Researcher: An exposed beta-strand edge needs backbone hydrogen-bond partners, while the greasy and polar side chains beside it need compatible neighbours. That is the problem posed by this Francisella outer membrane protein.

The target sequence is: MSKGGGTVVANLGYRFSESYAVEFVYQNFLVSQYNTTQVNNYFAGAAKYYYKINDYVTAYAAAGLGIGYTNINGIANQRNAPASYLATNNTWRGFAVFPVGVMFPIKYVDNLSLKVTYTYSISFSENSQNFVTSGLQYSF

The starting 83-residue minibinder is: DFDDDSRFWIQINVYYDDDDDDIIITLLFPQKTDDKIIIFLNIFRRTSDGDLHRYNFVLVADDNDDDILLALFKAVFILAASQ

The predicted pose of the binder on its target:
Amino acid sequence: MSKGGGTVVANLGYRFSESYAVEFVYQNFLVSQYNTTQVNNYFAGAAKYYYKINDYVTAYAAAGLGIGYTNINGIANQRNAPASYLATNNTWRGFAVFPVGVMFPIKYVDNLSLKVTYTYSISFSENSQNFVTSGLQYSF
Amino acid sequence: DFDDDSRFWIQINVYYDDDDDDIIITLLFPQKTDDKIIIFLNIFRRTSDGDLHRYNFVLVADDNDDDILLALFKAVFILAASQ
Repeated sequence: MSKGGGTVVANLGYRFSESYAVEFVYQNFLVSQYNTTQVNNYFAGAAKYYYKINDYVTAYAAAGLGIGYTNINGIANQRNAPASYLATNNTWRGFAVFPVGVMFPIKYVDNLSLKVTYTYSISFSENSQNFVTSGLQYSF
Repeated sequence: DFDDDSRFWIQINVYYDDDDDDIIITLLFPQKTDDKIIIFLNIFRRTSDGDLHRYNFVLVADDNDDDILLALFKAVFILAASQ
């Protein structure tokens, strides 16, 4: 199975305590296969747990459920695509997500942190996906 | 750091694509000058033809919640539109 493309993840969350939070997750990602471009839009809610290791590093893990919508562009020019792949076009699917990662405060900007996240997702459509992402978090 | 007055957060993360066909690398660099926060958004794309394309965006915010949030929302829009 060929892979390719990028992903953008945007989260909005609320932290109840030093240890517990909830978040809404939006993820857009692209997969280039069979001379087509598969566009995926995921929407999820998750419960998150934080563990402060020290003043510089906080680990976190989360679990959540979501739905995703798939659109495939370039079907007229596809090359040897399985019928099962093409049937995912214009479909919604459910999935579970399990992000884990680490957070590093940016010392020179209050409430800004660097995050690195590994996310594992499972759908009923037999496909699982893994992402390593990095980015910024701002608390307000 | 947990803060009672800062319980909400917004986050932007990106994936680094290392596929054989196209390579897309996106970097977010926060910096601070006097009263401004500057976020450099650098997108590097090498096409299968071997051409290297570089896109640089600079997002500037005053050091307050509203301006920083607006800058981060702009970054999401730029990243989503560049895919």

Modeller: All structures and binding effects here are computed predictions, not laboratory measurements. The binder's first strand pairs with target strands on either side, around Thr7 to Gly13 and Ser134 to Phe140.

Researcher: What happens with the binder changes Ser6 to Glu, Phe8 to Leu and Val76 to Phe?

Modeller: The modelled interaction gets weaker, with no reliable pose. In the parent sequence, loop residue Ser6 and first-strand Phe8 touch target Phe140, while helical Val76 has no steady contact. No individual change can be blamed.

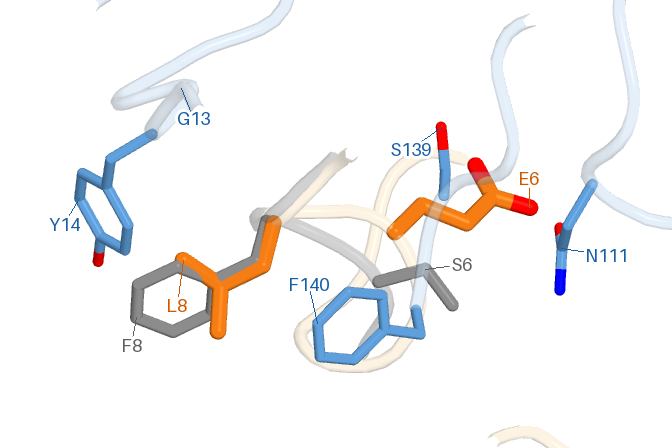
Phe8 to Leu and Ser6 to Glu near target Tyr14 and Phe140, with old side chains gray, new ones orange and target residues blue. Throughout, dashed lines are the polar contacts of just the one model drawn; a bond that most other predictions lack is treated as absent in the text.

Researcher: And Phe2 to Leu, Arg7 to Lys and Gln11 to Arg?

Modeller: A predicted loss, with uncertain placement. Loop residues Phe2 and Arg7 originally contact target Arg15. First-strand Gln11 hydrogen-bonds to target Lys115, which might repel arginine.

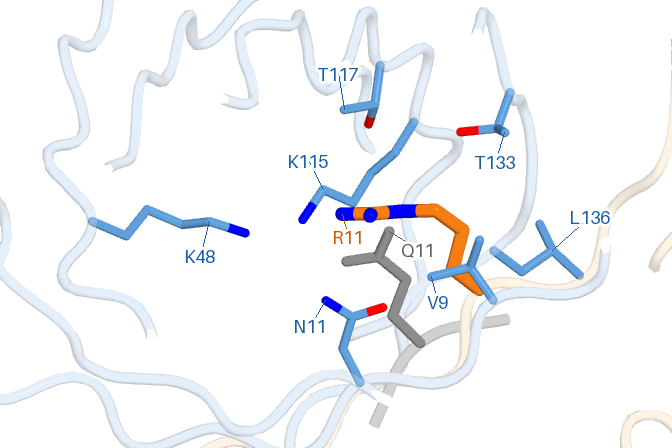
Gln11 to Arg, overlaid on the parent pose, near target Lys48 and Lys115.

Researcher: What about Phe2 to Tyr, Arg7 to Pro and Trp9 to Tyr?

Modeller: This design comes out ahead in the prediction and becomes the parent sequence. First-strand Tyr9 keeps tryptophan's contacts and adds a hydrogen bond to target Glu23, a plausible contribution. Tyr2 keeps its neighbours, and Pro7 still touches target Tyr14 despite losing some hydrogen bonding.

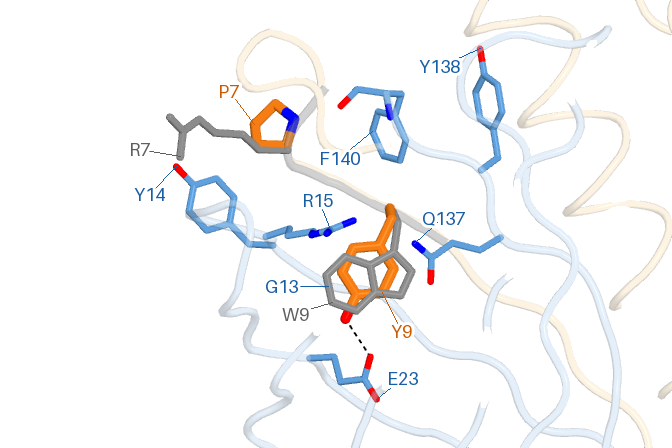
Trp9 to Tyr and Arg7 to Pro near target Tyr14, Arg15 and Glu23.

Researcher: Pro7 to Val with Asp65 to Ile?

Modeller: A large predicted loss, without a dependable pose. Isoleucine cannot reproduce the side-chain hydrogen bond from helical Asp65 to target Tyr138, though replacing the loop proline may also matter.

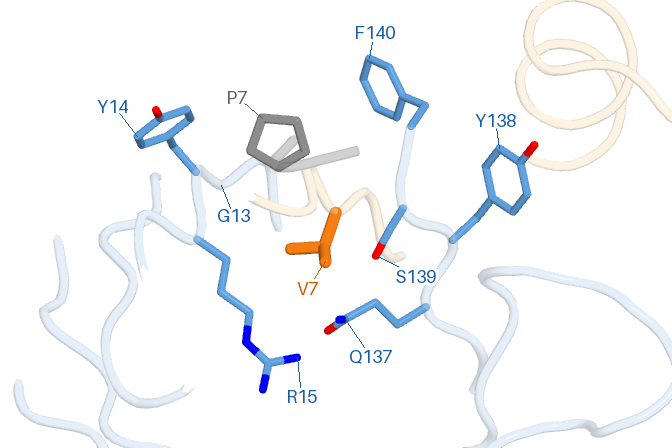
Pro7 to Val, overlaid on the parent pose, near target Tyr14 and Arg15.

Researcher: Pro7 to Lys, Phe8 to Tyr and Tyr15 to Glu?

Modeller: This is expected to be a weaker binder. Lys7 and Tyr8 preserve the old contacts. First-strand Glu15 gains a hydrogen bond to target Thr7 but loses the ring's contact with target Gly5 and Gly6. Binder Tyr9 also stops packing against target Glu23, so reduced packing may be responsible.

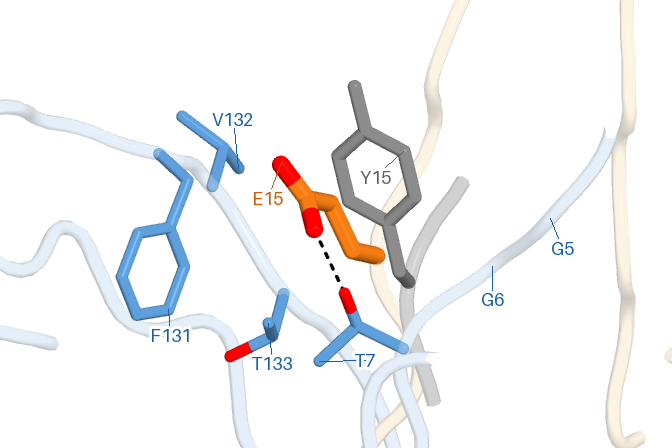
Tyr15 to Glu near target Gly5, Thr7 and Phe131.

Researcher: How about Tyr9 to Trp, with Leu28 to Asn and Gln31 to Arg in the second strand?

Modeller: It comes out behind in the prediction. Position 9 loses its hydrogen bond to target Glu23, and polar Asn28 gives up target Leu136. Arg31, like glutamine, only grazes target Tyr108. New contacts elsewhere apparently do not compensate.

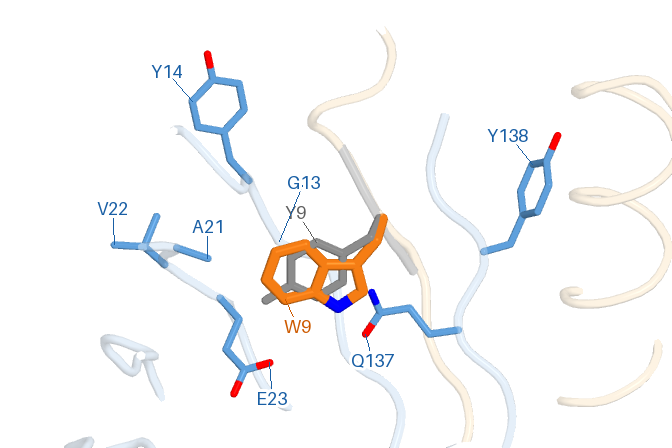
Tyr9 to Trp near target Glu23 and Gln137.

Researcher: Ile12 to Val, Asp19 to Lys and Ile68 to Lys?

Modeller: The modelled interaction gets much weaker, and placement is unreliable. Helical Ile68 normally rests against target Tyr138, where a charge may be costly. Loop residue 19 also turns positive near target Lys3, while first-strand residue 12 shrinks.

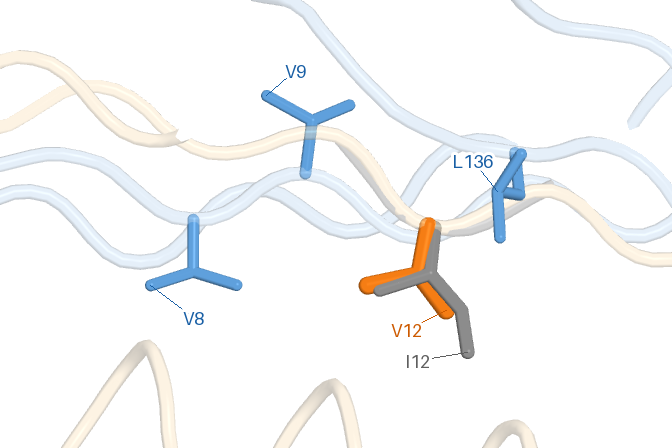
Ile12 to Val near target Val8, Val9 and Leu136.

Researcher: Ile10 to Leu, Asn13 to Ala and Arg46 to Lys?

Modeller: A predicted gain, making this the parent sequence. First-strand Leu10 and Ala13 retain backbone pairing, although alanine loses contact with target Thr133 and Ser134. Third-strand position 46 has no steady contact either way. Elsewhere, binder Gln11 gains a hydrogen bond to target Asn11, and binder Ile39 reaches target Leu136. The contacts single out no cause.

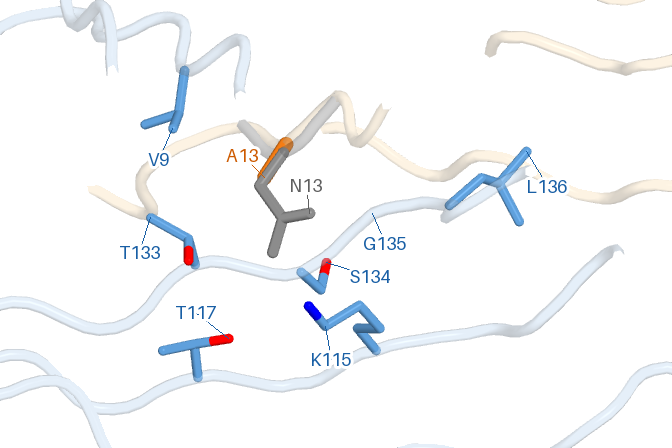
Asn13 to Ala near target Val9, Thr133 and Ser134.

Researcher: What follows from Lys32 to Pro, Ile39 to Ala and Leu69 to Arg?

Modeller: They are predicted to destabilize the complex greatly, leaving its arrangement uncertain. The original residues touch target Tyr108, Leu136 and Phe140, respectively. Proline may distort the second strand, alanine shortens a third-strand side chain, and arginine puts charge on the helix's greasy face.

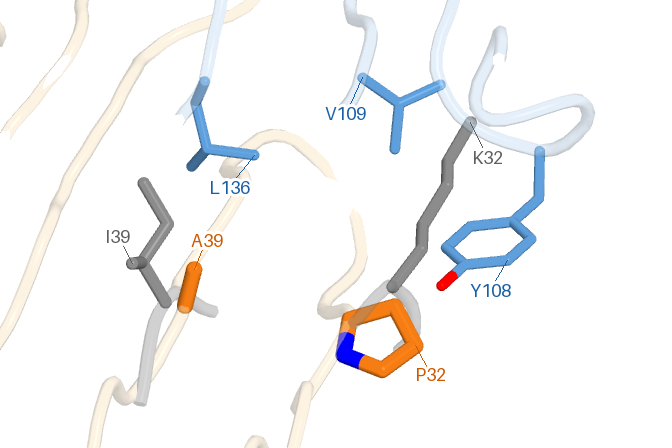
Lys32 to Pro and Ile39 to Ala, overlaid on the parent pose, near target Tyr108, Val109 and Leu136.

Researcher: Tyr2 to Glu, Tyr9 to Ser and Asp65 to His?

Modeller: This falls far behind in the prediction. Glu2 loses target Arg15, Ser17 and Glu18, perhaps repelled by that glutamate. Ser9 keeps backbone pairing but packs only against target Gln137. His65 preserves aspartate's contacts, so suspicion falls on the other changes.

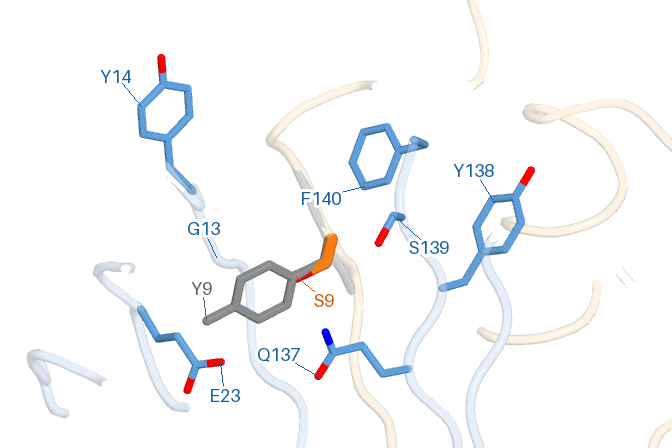
Tyr9 to Ser near target Gly13, Glu23 and Gln137.

Researcher: Pro7 to Gln with Gln11 to Met?

Modeller: A much weaker binder is expected. The strand slips by two residues: Gln7 pairs with target Gly13 instead of Arg15, and Met11 with target Val9 instead of Asn11. Methionine cannot replace glutamine's hydrogen bonds to target Asn11 and Lys115, which may help set the alignment.

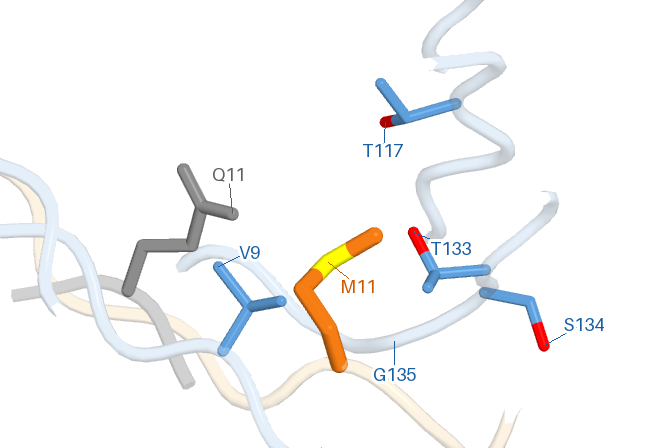
Gln11 to Met near target Val9 and Thr133, with the parent overlaid on the new pose.

Researcher: Tyr2 to Gln, Ile12 to Arg and Ala80 to Arg?

Modeller: The predicted loss is large, with no trustworthy pose. Ile12 pairs with target Leu136 and helical Ala80 brushes target Val8, nonpolar surroundings that probably suit arginine poorly. The ring against target Arg15 also disappears.

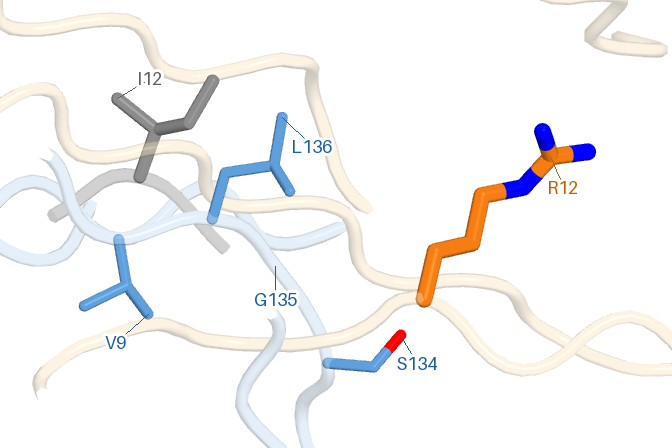
Ile12 to Arg, overlaid on the parent pose, near target Val9 and Leu136.

Researcher: And Asp19 to Glu, Pro30 to Leu and Ala80 to Ser?

Modeller: The modelled interaction weakens. Glu19 loses a hydrogen bond to the target's Gly4 backbone, and the new second-strand leucine loses target Ile106, suggesting that longer side chains fit less well. Position 80 still only skims target Val8.

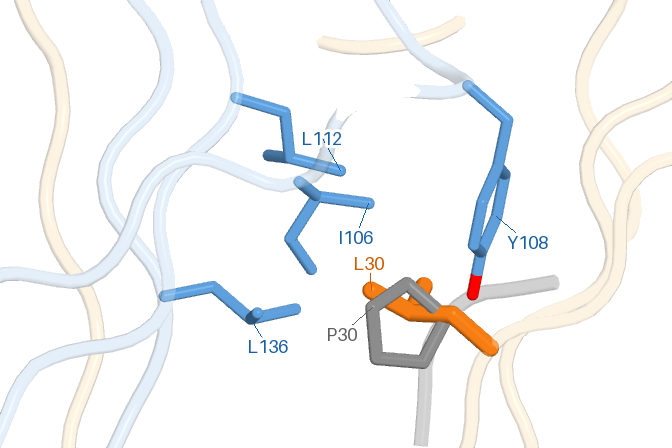
Pro30 to Leu near target Ile106, Tyr108 and Leu112.

Researcher: Gln11 to Glu, Tyr16 to Lys and Leu69 to Lys?

Modeller: These are predicted to destabilize the complex. Glu11 forms a salt bridge with target Lys115 but sits near negatively charged target Glu23. First-strand Lys16 loses hydrogen bonds to target Val132 and Ser134, and Lys69 loses target Tyr138. Any of these could offset the salt bridge.

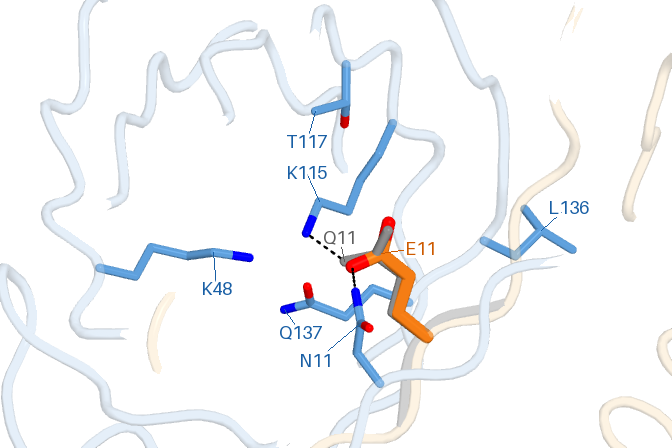
Gln11 to Glu near target Asn11, Lys48 and Lys115.

Researcher: Pro7 to Val, Tyr9 to Phe and Leu72 to Arg?

Modeller: The design comes out far behind in the prediction and cannot be placed reliably. Helical Leu72 normally covers target Leu136 and Tyr138, where arginine could bury a charge. Losing the proline or tyrosine's hydroxyl may contribute.

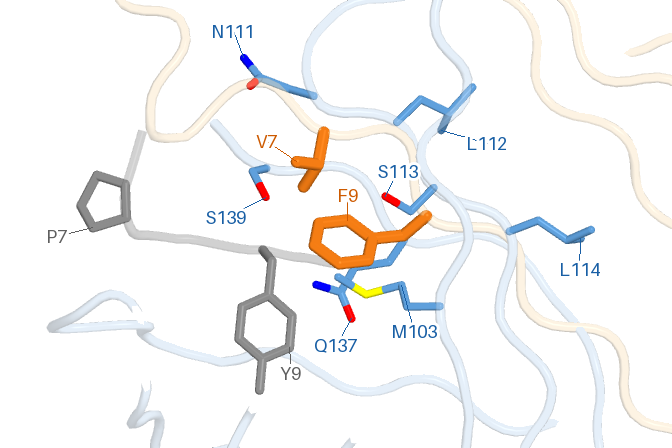
Tyr9 to Phe and Pro7 to Val, overlaid on the parent pose, with target Gln137 and Ser139.

Researcher: Ile12 to Val, Ala13 to Val and Asp65 to Glu?

Modeller: A predicted loss. Both valines retain backbone pairing, and Val13 adds packing around target Thr133. However, the longer Glu65 loses the hydrogen bond to target Tyr138, one possible cause.

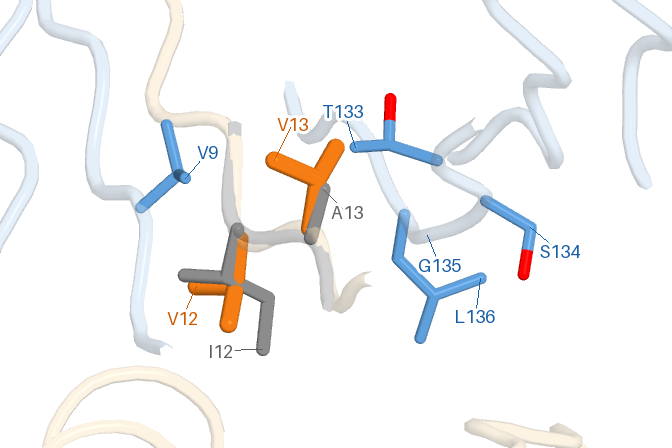
Ala13 to Val and Ile12 to Val near target Val9, Thr133 and Leu136.

Researcher: Tyr9 to Thr with Val76 to Phe?

Modeller: The modelled interaction gets stronger, and both changes are kept. Val76 only grazes target Val8, whereas Phe76 lies against target Val8, Val9, Ala10 and Tyr26. Thr9, a good strand former, sheds some packing and its bond to target Glu23, but adds a hydrogen bond to the target's Gly13 backbone. Binder Gln11 now bonds to target Glu23, Lys48 and Gln137, perhaps compensating. Neither change is isolated.

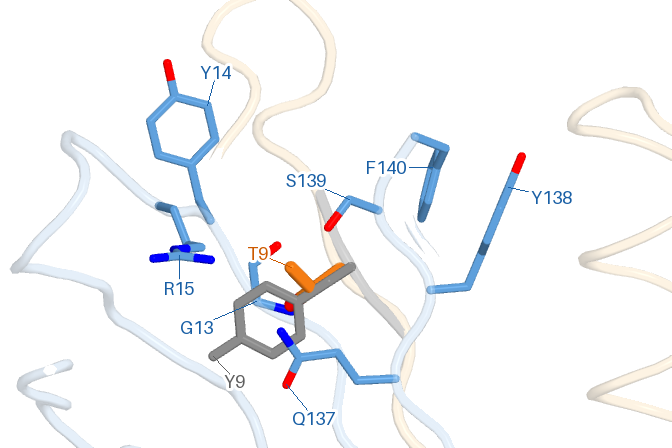
Tyr9 to Thr near target Gly13, Arg15 and Gln137.

Researcher: Which design is best overall?

Modeller: That one, predicted to be a much stronger binder than the start. It carries Tyr2, Pro7, Thr9, Leu10, Ala13, Lys46 and Phe76.

Its sequence is: DYDDDSPFTLQIAVYYDDDDDDIIITLLFPQKTDDKIIIFLNIFRKTSDGDLHRYNFVLVADDNDDDILLALFKAFFILAASQ

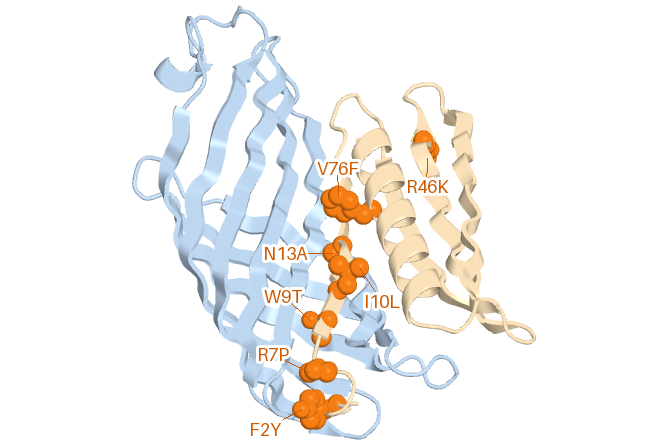
The final complex, with the target pale blue, the binder pale orange and side chains differing from the start as orange spheres.

Researcher: What does this target want from a binder?

Modeller: The predictions favor a strand, binder residues 8 to 17, paired along both edges. Nonpolar Phe8, Leu10, Ile12 and Val14 line one face. On the other, neutral, polar Gln11 suits the target's mixed charges, position 13 can be small, and position 9 accepts tyrosine or, alongside Phe76, threonine.

Around that strand, they favor an aromatic residue at binder position 2, Pro30 and Ile39 against target Leu136, and a hydrophobic helix face of Ile68, Leu69, Leu72 and Phe76, with Asp65 hydrogen-bonding to target Tyr138. They disfavor charges on that greasy face or at position 12, and changes that shift the strand pairing. Because the changes come in groups, each positional preference remains an inference.